# Reading the interface of a minibinder against a DUF3806 protein

The starting design is a 73-residue minibinder that lays its third helix across its target, a DUF3806 domain-containing protein from Methyloversatilis.

Target sequence: MNSDQRFRDLGDEDRKWLSDQRRTIEKLLAGNPDAQLKYQTSAGKLGTIRAVLEGCTFRSDQTFELQGLGIILGDALSAEMGLVWKMLEDQYGISPCLVAEGTSVVLYPQTMISKRIERGEAVDVFDLFNSVCDQIEDLKARGAEMTPNSSFQRTCRSNGGCIAWCTTSRSSGATDTQIR

Starting design: MKISIEELEKILMRYLRNFPGDPGYVFVLRILEERFEEILERGDLSPEEYKKIRRLLRWVRLLSKSVLKYAER

This is the structural model for those sequences.
């Protein structure tokens, strides 16, 4: 079977797609220069997500907008953990993801919040951010003991949002990581 | 003055709730950062305590970046 995963850089359409999702949140800051300035920082992005969730701004069926919250969470994770946005292409389709280059770490933040909301779960975005950061740091520590020569991704493709830890041919101890 | 880890956490959580707040918190955040780094360097923490302090230090550093960006305006 030759339907392996492929990671590629974001093209113009991908950037527009993610920007459109971000814009559903960013437009809520219109007319509020303080909020706009805060939003430029990772802490402010997380605070913006919290405010939107506490205000029940979006219904649970507004998947596009709820995924915008996930993209903004991803932006904060990218800045704080040194991750790069990529597109994952495989037999299930195309997904935005964050990758720590030179490691086997891959995240799928787009659906992390939307999946929880669609299941009726409360989301504490600061706890979620910390949990994801902890898992990244733990995976990087384990990955530092492996050769950097090969990696592949296991992906859970759905609006459910899965984090998959890349397994190498050397390690059977790699586990699929789901960050909820 | 000696402040417990629990009280340091409460101060930080109050600031996080009101973020981005008063630029005067720059001094407090620098003290917290140094304190948490000292606690981690001792190496006498349980795994649970280590995780808690690591998370608090991450938040202090994250808030510090935000306060510094505000100071630029």
């Amino acid at each position: 079977m030759n339907s392996d995963q492929r990671f590629r850089d974001l093209g113009d359409e991908d950037r527009k797609w993610l920007s459109d999702q971000r814009r559903t949140i960013e437009k809520l800051l219109a007319g509020n220069p303080d909020a706009q300035l805060k939003y430029q920082t990772s802490a402010g992005k997380l605070g913006t997500i919290r405010a939107v969730l506490e205000g029940c701004t979006f219904r649970s069926d507004q998947t596009f907008e709820l995924q915008g919250l996930g993209i903004i969470l991803g932006d904060a994770l990218s800045a704080e953990m040194g991750l790069v946005w990529k597109m994952l292409e495989d037999q299930y389709g195309i997904s935005p993801c964050l990758v720590a280059e030179g490691t086997s770490v891959v995240l799928y933040p787009q659906t992390m919040i939307s999946k929880r909301i669609e299941r009726g779960e409360a989301v504490d975005v600061f706890d979620l951010f910390n949990s994801v950061c902890d898992q990244i740091e733990d995976l990087k520590a384990r990955g530092a003991e492996m050769t950097p020569n090969s990696s592949f991704q296991r992906t859970c493709r759905s609006n459910g949002g899965c984090i998959a830890w890349c397994t190498t041919s050397r390690s059977s101890g790699a586990t699929d990581t789901q960050i909820r | 003055m000696k402040i417990s880890i629990e009280e340091l956490e409460k101060i930080l959580m109050r600031y996080l709730r009101n973020f981005p707040g008063d630029p005067g918190y720059v001094f407090v955040l620098r003290i917290l950062e140094e304190r948490f780094e000292e606690i981690l360097e001792r190496g006498d923490l349980s795994p649970e305590e280590y995780k808690k302090i690591r998370r608090l230090l991450r938040w202090v550093r994250l808030l510090s970046k935000s306060v510094l960006k505000y100071a630029e305006r």

On helix 3, the binder's R54, R55 and R58 face the target's acidic D134 and E137. Further along, the binder's W59 meets the target's F126, L62 covers its A43, and K65 pairs with its E80. The end of the helix lies over the target's L37 to T41, while helix 1 and the following loop reach the target's R50 and G44.

Every structure and binding effect described here is computed, not measured. Each mutant is compared with the working design, initially the starting sequence, and its substitutions are kept only where stated. Substitutions always refer to the binder.

## R17->N and P20->W

R17, in helix 1, has a backbone hydrogen bond to the target's R50, while loop residue P20 makes no lasting contact. How would affinity compare with R17->N and P20->W?

Predicted affinity is roughly unchanged. W20 settles against the target's K38, A43 and G44, but N17 is disengaged and the binder's L16 leaves the target's F126. Gains and losses may cancel.

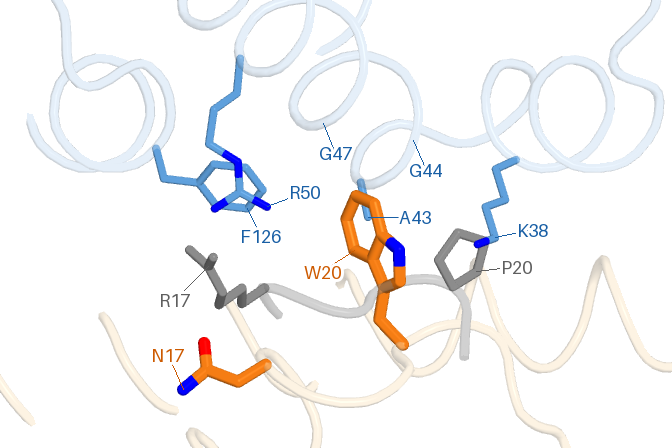
R17->N and P20->W near the target's K38, A43, G44 and R50, with old side chains gray, new ones orange and target residues blue. Throughout, dashed lines are the polar contacts of just the one model drawn; the text counts only contacts that most of the models share.

## K51->F and R55->A

In helix 3, K51 only grazes the target's D134, whereas R55 forms a salt bridge with it and leans on the target's N130. How do K51->F and R55->A affect the bound state?

It is predicted to be destabilised, and no reliable pose emerges. Removing positive charge beside an acidic patch is a plausible cause.

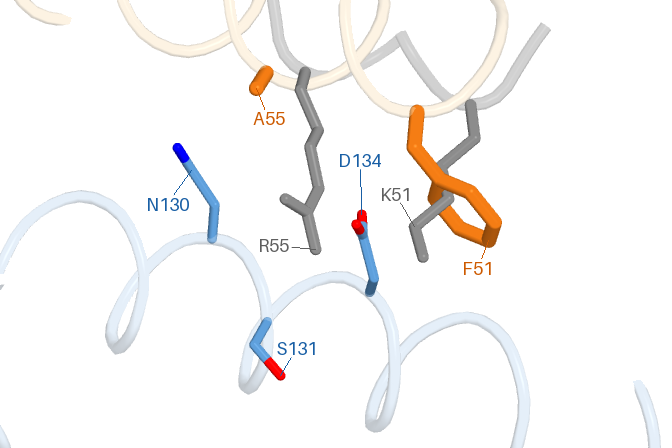
K51->F and R55->A beside the target's N130, S131 and D134.

## P20->E and R55->E

P20 has no regular partner, and R55 pairs with the target's D134. Do P20->E and R55->E raise binding?

They don't; predicted binding falls, and the binder's placement becomes uncertain. E55 would probably repel the aspartate that arginine attracts, although E20 may contribute.

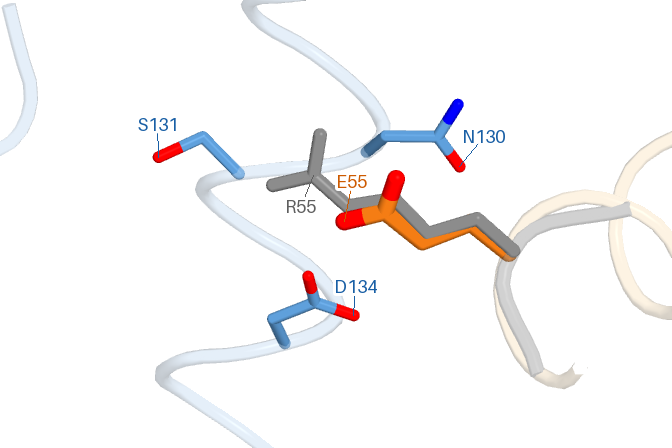
R55->E laid onto the earlier pose, near the target's N130 and D134.

## R55->H and R58->L

Like R55, R58 bridges to the target's D134. It also reaches the target's E137, hydrogen-bonds to its N130 and lies against its C133. Does a mutant with R55->H and R58->L outperform the working design?

No, it is predicted to underperform badly, with no dependable pose. Histidine is mostly neutral and leucine is nonpolar, so the target's acids probably go unpaired.

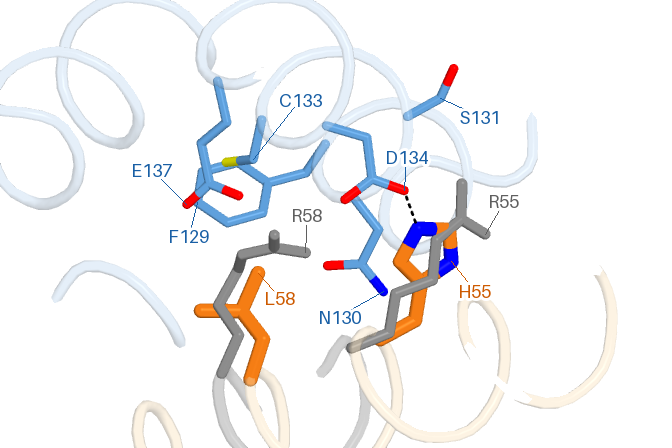
R55->H and R58->L facing the target's N130, C133, D134 and E137.

## K69->F and Y70->V

Near the end of helix 3, K69 rests on the target's Q40 and T41, and Y70 on its L37 and K38. Would K69->F and Y70->V leave the binder binding any differently?

Yes, it is predicted to bind far more strongly, and this mutant becomes the working design. F69 keeps the lysine's partners and adds the target's L37, while V70 keeps the tyrosine's. Backbone hydrogen bonds also appear from the binder's L16, P20 and R55 to the target's R50, K38 and N130, respectively. A ring covering leucine may seat the binder better, though the two substitutions share the credit.

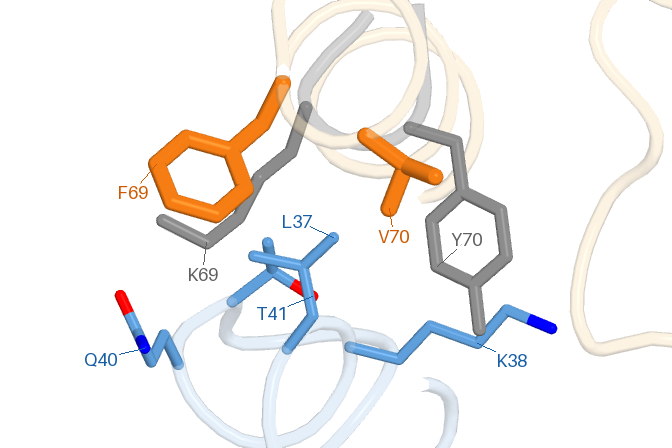
K69->F and Y70->V by the target's L37, K38, Q40 and T41, with the old binder laid onto the new pose.

## R55->K and L63->K

R55 engages the target's N130 and D134, while L63, also in helix 3, just brushes its A43. Do R55->K and L63->K make a better, worse or equivalent binder?

The prediction is a much worse binder, with no trustworthy pose. Lysine keeps the charge at 55 but lacks arginine's broad hydrogen-bonding tip. Alternatively, K63 may put a charge where it is poorly tolerated.

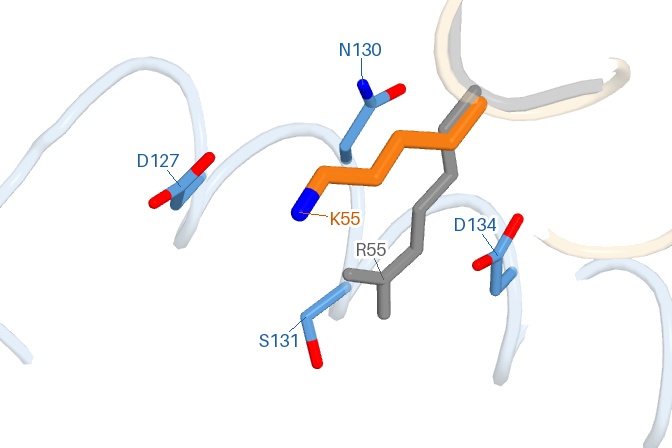
R55->K laid onto the earlier pose, near the target's D127, N130 and D134.

## F19->V and P20->T

In the loop, F19 covers the target's A43 and G44, and P20 now touches and hydrogen-bonds to its K38. What happens to affinity with F19->V and P20->T?

Predicted affinity is lower. V19 takes over the backbone bond to the target's K38, which T20 hardly reaches, and backbone bonds to the target's R50 and N130 disappear. A smaller side chain and the loss of proline's stiffness may shift the loop.

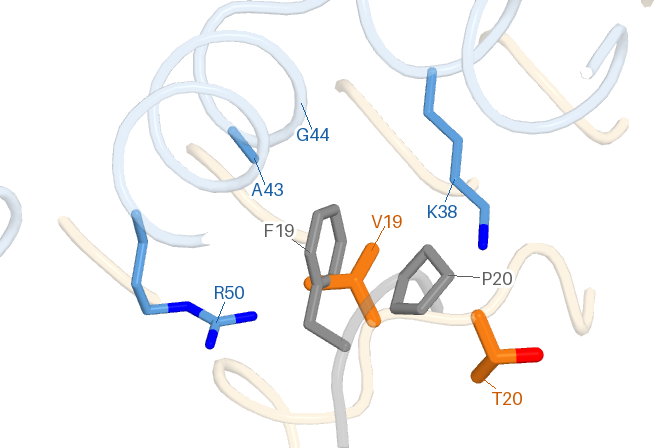
F19->V and P20->T near the target's K38, A43 and G44.

## R58->T and R73->F

R58 ties together the target's N130, D134 and E137, while the terminal R73 lies against its L37. What do R58->T and R73->F do to the bound state?

It is strongly destabilised in the prediction, and the pose is unresolved. Short, uncharged threonine seems unable to replace arginine's network, though the effect of F73 cannot be separated.

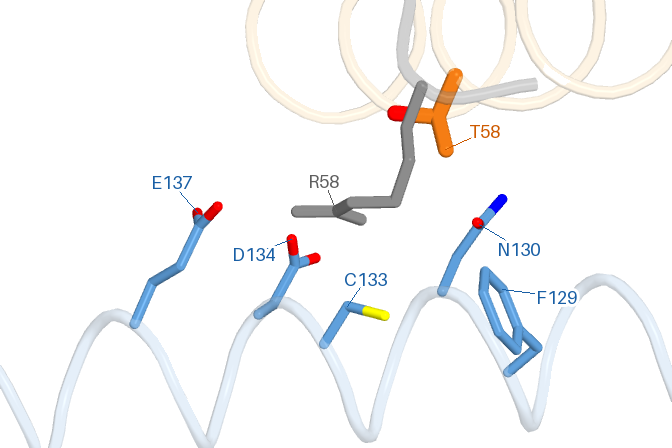
R58->T opposite the target's N130, C133, D134 and E137.

## K65->Q and F69->M

K65 forms a salt bridge with the target's E80, and F69 spans its L37, Q40 and T41. Is binding raised by K65->Q and F69->M?

It isn't; predicted binding drops sharply. Q65 finds no partner, and M69 touches only the target's T41. A new salt bridge from the binder's R55 to the target's D127 apparently cannot offset the lost charge pair and ring.

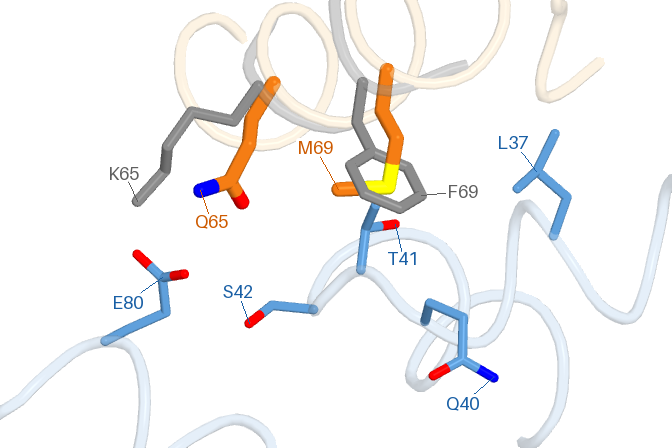
K65->Q and F69->M near the target's L37, Q40, T41 and E80.

## R55->Y and R58->K

Both arginines contact the target's N130 and D134. Does the mutant carrying R55->Y and R58->K outperform the working design?

No, it is expected to do far worse, and it cannot be placed with confidence. Tyrosine has no positive charge, and lysine offers fewer hydrogen-bonding directions than arginine, which may matter among so many polar partners.

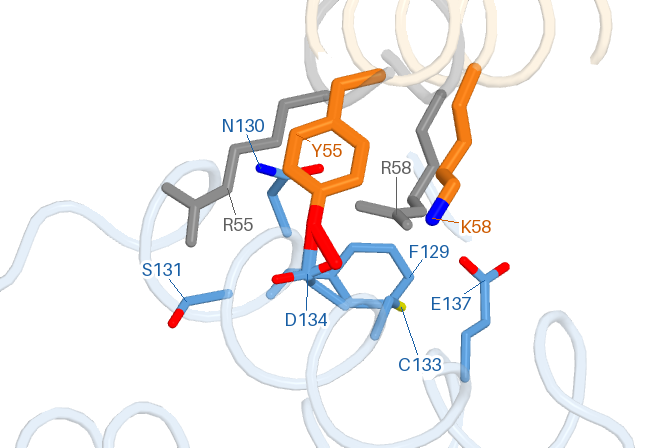
R55->Y and R58->K facing the target's N130, D134 and E137.

## L16->S and P20->A

L16, in helix 1, touches the target's F126 and bonds through its backbone to the target's R50. P20 meets the target's K38. Would L16->S and P20->A change binding?

Yes, binding is predicted to weaken. S16 loses both partners, and A20 only skims the lysine. The binder's W59 also loses its hydrogen bond to the target's F126 backbone. Serine is probably too small and polar to cover that ring, and alanine may loosen the loop.

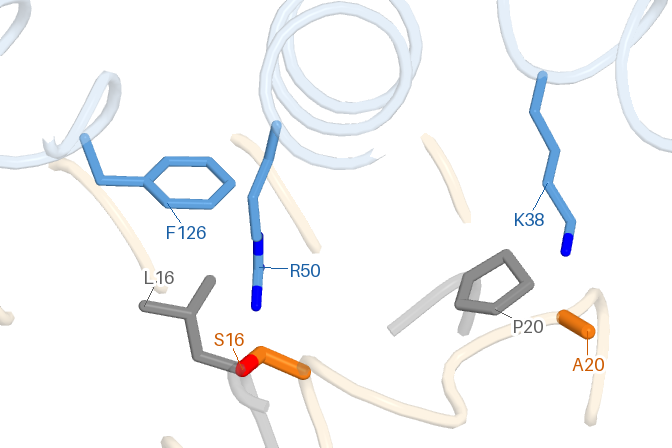
L16->S and P20->A near the target's K38, R50 and F126.

## L16->W and W59->L

L16 and W59 both contact the target's F126, and W59 also hydrogen-bonds to its backbone and touches the target's D127 and N130. With L16->W and W59->L, is the binder better, worse or equivalent?

It is predicted to be equivalent. W16 keeps the backbone bond and spreads over the target's L46, G47, R50 and F126, while L59 retains only F126. Extra bulk at one position may compensate for less at the other.

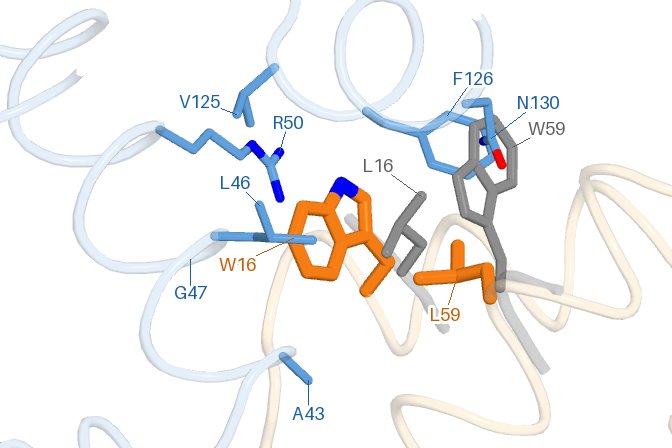
L16->W and W59->L around the target's L46, R50, F126 and N130.

## R54->Y and R73->Y

R54, in helix 3, forms a salt bridge with the target's E137, and R73 rests on its L37. How would affinity compare after R54->Y and R73->Y?

Computed affinity is lower. Y54 touches and hydrogen-bonds to the glutamate, and Y73 stays on the leucine. A neutral hydrogen bond may be a poor exchange for a charge pair, and the binder's F19 and R55 also lose some contact.

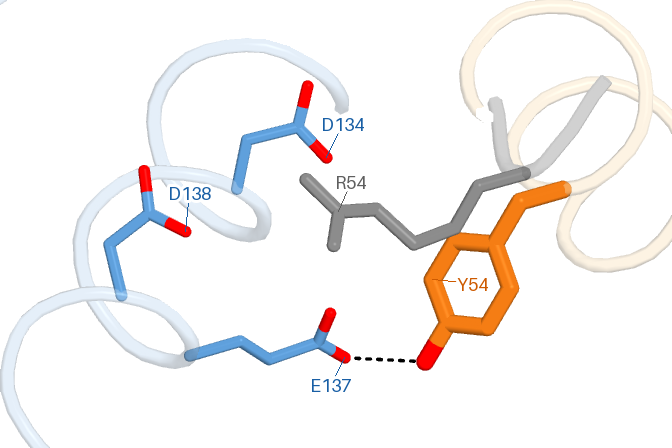
R54->Y beside the target's D134, E137 and D138.

## W59->M and S66->Q

W59 lies across the target's F126, D127 and N130, while S66, further along helix 3, hydrogen-bonds to its T41. How do W59->M and S66->Q affect the bound state?

It is predicted to be stabilised, and this mutant becomes the working design. M59 keeps contact with the target's F126 and N130. Q66 preserves the hydrogen bond and also reaches the target's A43. The binder's R17 gains a salt bridge to the target's E54, while F19 lifts away. Flexible methionine and longer glutamine may let the binder settle differently, but their contributions are not separable.

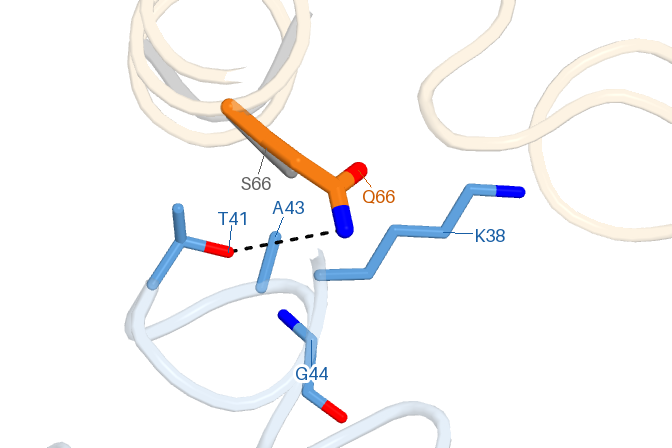
S66->Q near the target's K38, T41, A43 and G44.

## R17->E and F69->S

R17 now pairs with the target's E54 while lying against its like-charged R50. F69 covers the target's L37, Q40 and T41. Do R17->E and F69->S raise binding?

They don't; they lower predicted binding greatly. E17 holds no contact, despite the target's nearby arginine, and S69 scarcely reaches the target's T41. Losing both the salt bridge and the ring's coverage probably explains the drop.

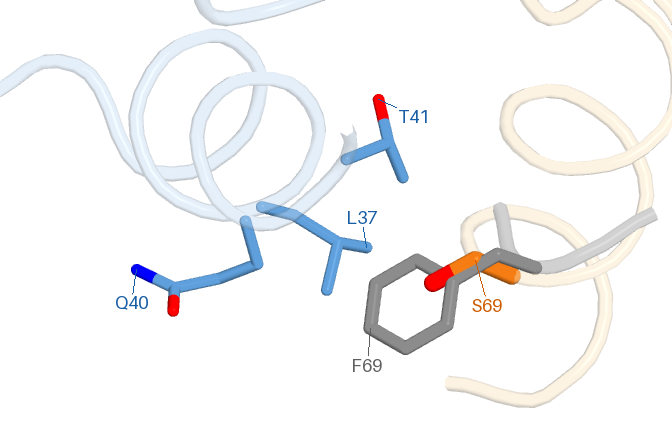
F69->S beside the target's L37, Q40 and T41.

## R58->M and K65->V

R58 pairs with the target's D134 and E137, and K65 with its E80. Does the R58->M and K65->V mutant outperform the working design?

No, it is predicted to underperform by a wide margin, in a different pose. M58 moves to the target's A43, L46, E80, F126 and F129, and V65 to its K38, A43 and G44. The lost salt bridges probably help set the helix's position.

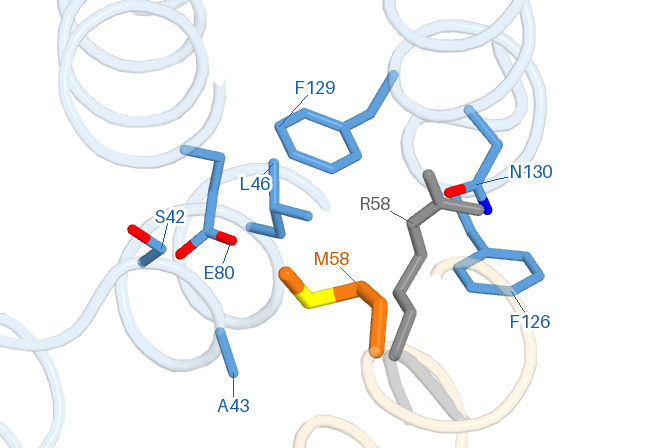
R58->M near the target's L46, E80, F126 and F129, with the old binder laid onto the new pose.

## R17->Q and P20->Q

R17 bridges to the target's E54, and P20's backbone bonds to its K38. Would R17->Q and P20->Q make any difference to binding?

Yes, predicted binding is much weaker. Q20 keeps the backbone bond, but Q17 is disengaged. The earlier mutant with N17 fared about as well as its parent, but R17 had no salt bridge to lose then. That bridge may now matter, as may proline's rigidity.

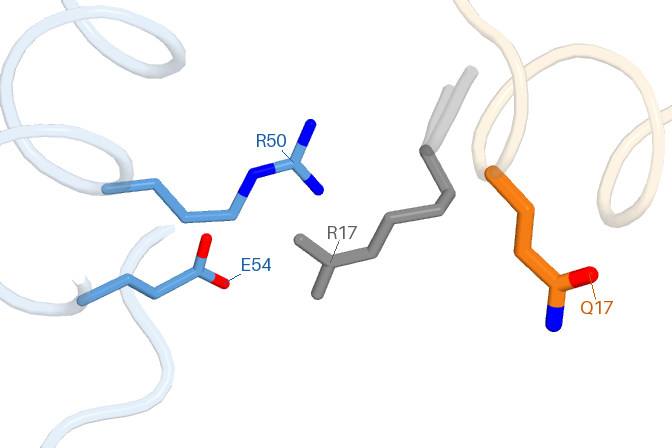
R17->Q near the target's R50 and E54.

## M59->E and R73->Q

M59 sits against the target's F126 and N130, and R73 against its L37. Do M59->E and R73->Q give a better, worse or equivalent binder?

They give a far worse predicted binder. Q73 still touches the leucine. E59 hydrogen-bonds to the target's N130 but leaves its F126, and the binder's L16 loses its contacts too. A carboxylate seems ill suited to a site where tryptophan, leucine and methionine all reach the ring.

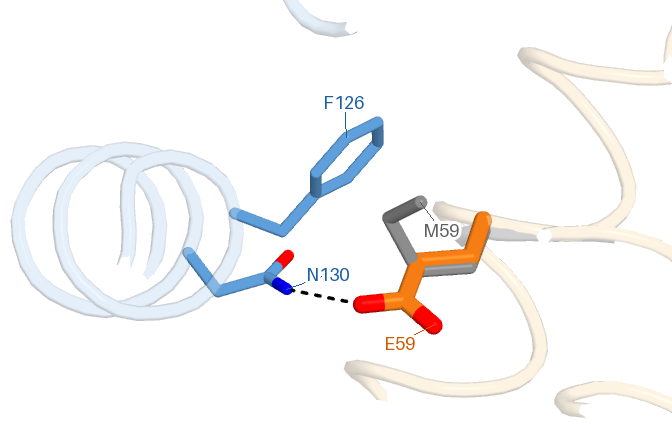
M59->E beside the target's F126 and N130.

## What this target wants

The best design carries W59->M, S66->Q, K69->F and Y70->V. It has a confidently modelled interface and is predicted to bind far better than the starting design.

Final design: MKISIEELEKILMRYLRNFPGDPGYVFVLRILEERFEEILERGDLSPEEYKKIRRLLRMVRLLSKQVLFVAER

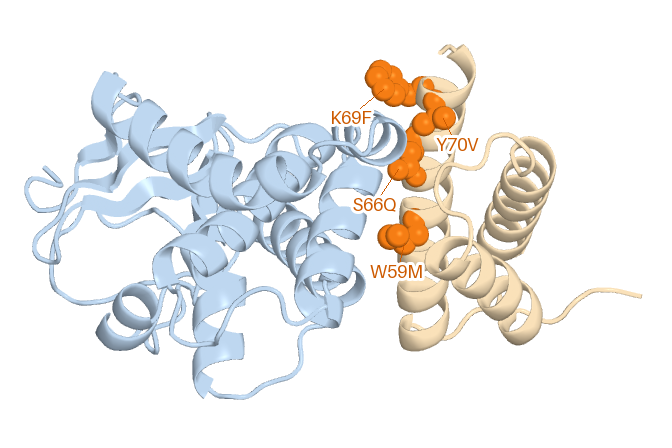
The final complex, with the target pale blue, the binder pale orange and side chains that differ from the start as orange spheres.

The predictions favor arginines at binder positions 55 and 58, facing the target's N130, D134 and E137. Every mutant replacing either fares worse, even with lysine. They also favor keeping positive charge at binder positions 54, 65 and, in the final pose, 17, opposite the target's E137, E80 and E54.

The target's F126 appears to want nonpolar side chains at binder positions 16 and 59, with some freedom in size, while the binder's L62 covers the target's A43. Around the target's L37 and T41, the favored binder combination is hydrogen-bonding Q66, aromatic F69 and small, nonpolar V70.

The predictions argue against neutralising the salt bridges, placing small polar or acidic residues against the target's F126, or giving up the binder's ring at 69. No mutant replacing the binder's P20 comes out ahead either. Because all substitutions come in pairs, these preferences for individual positions remain inferences.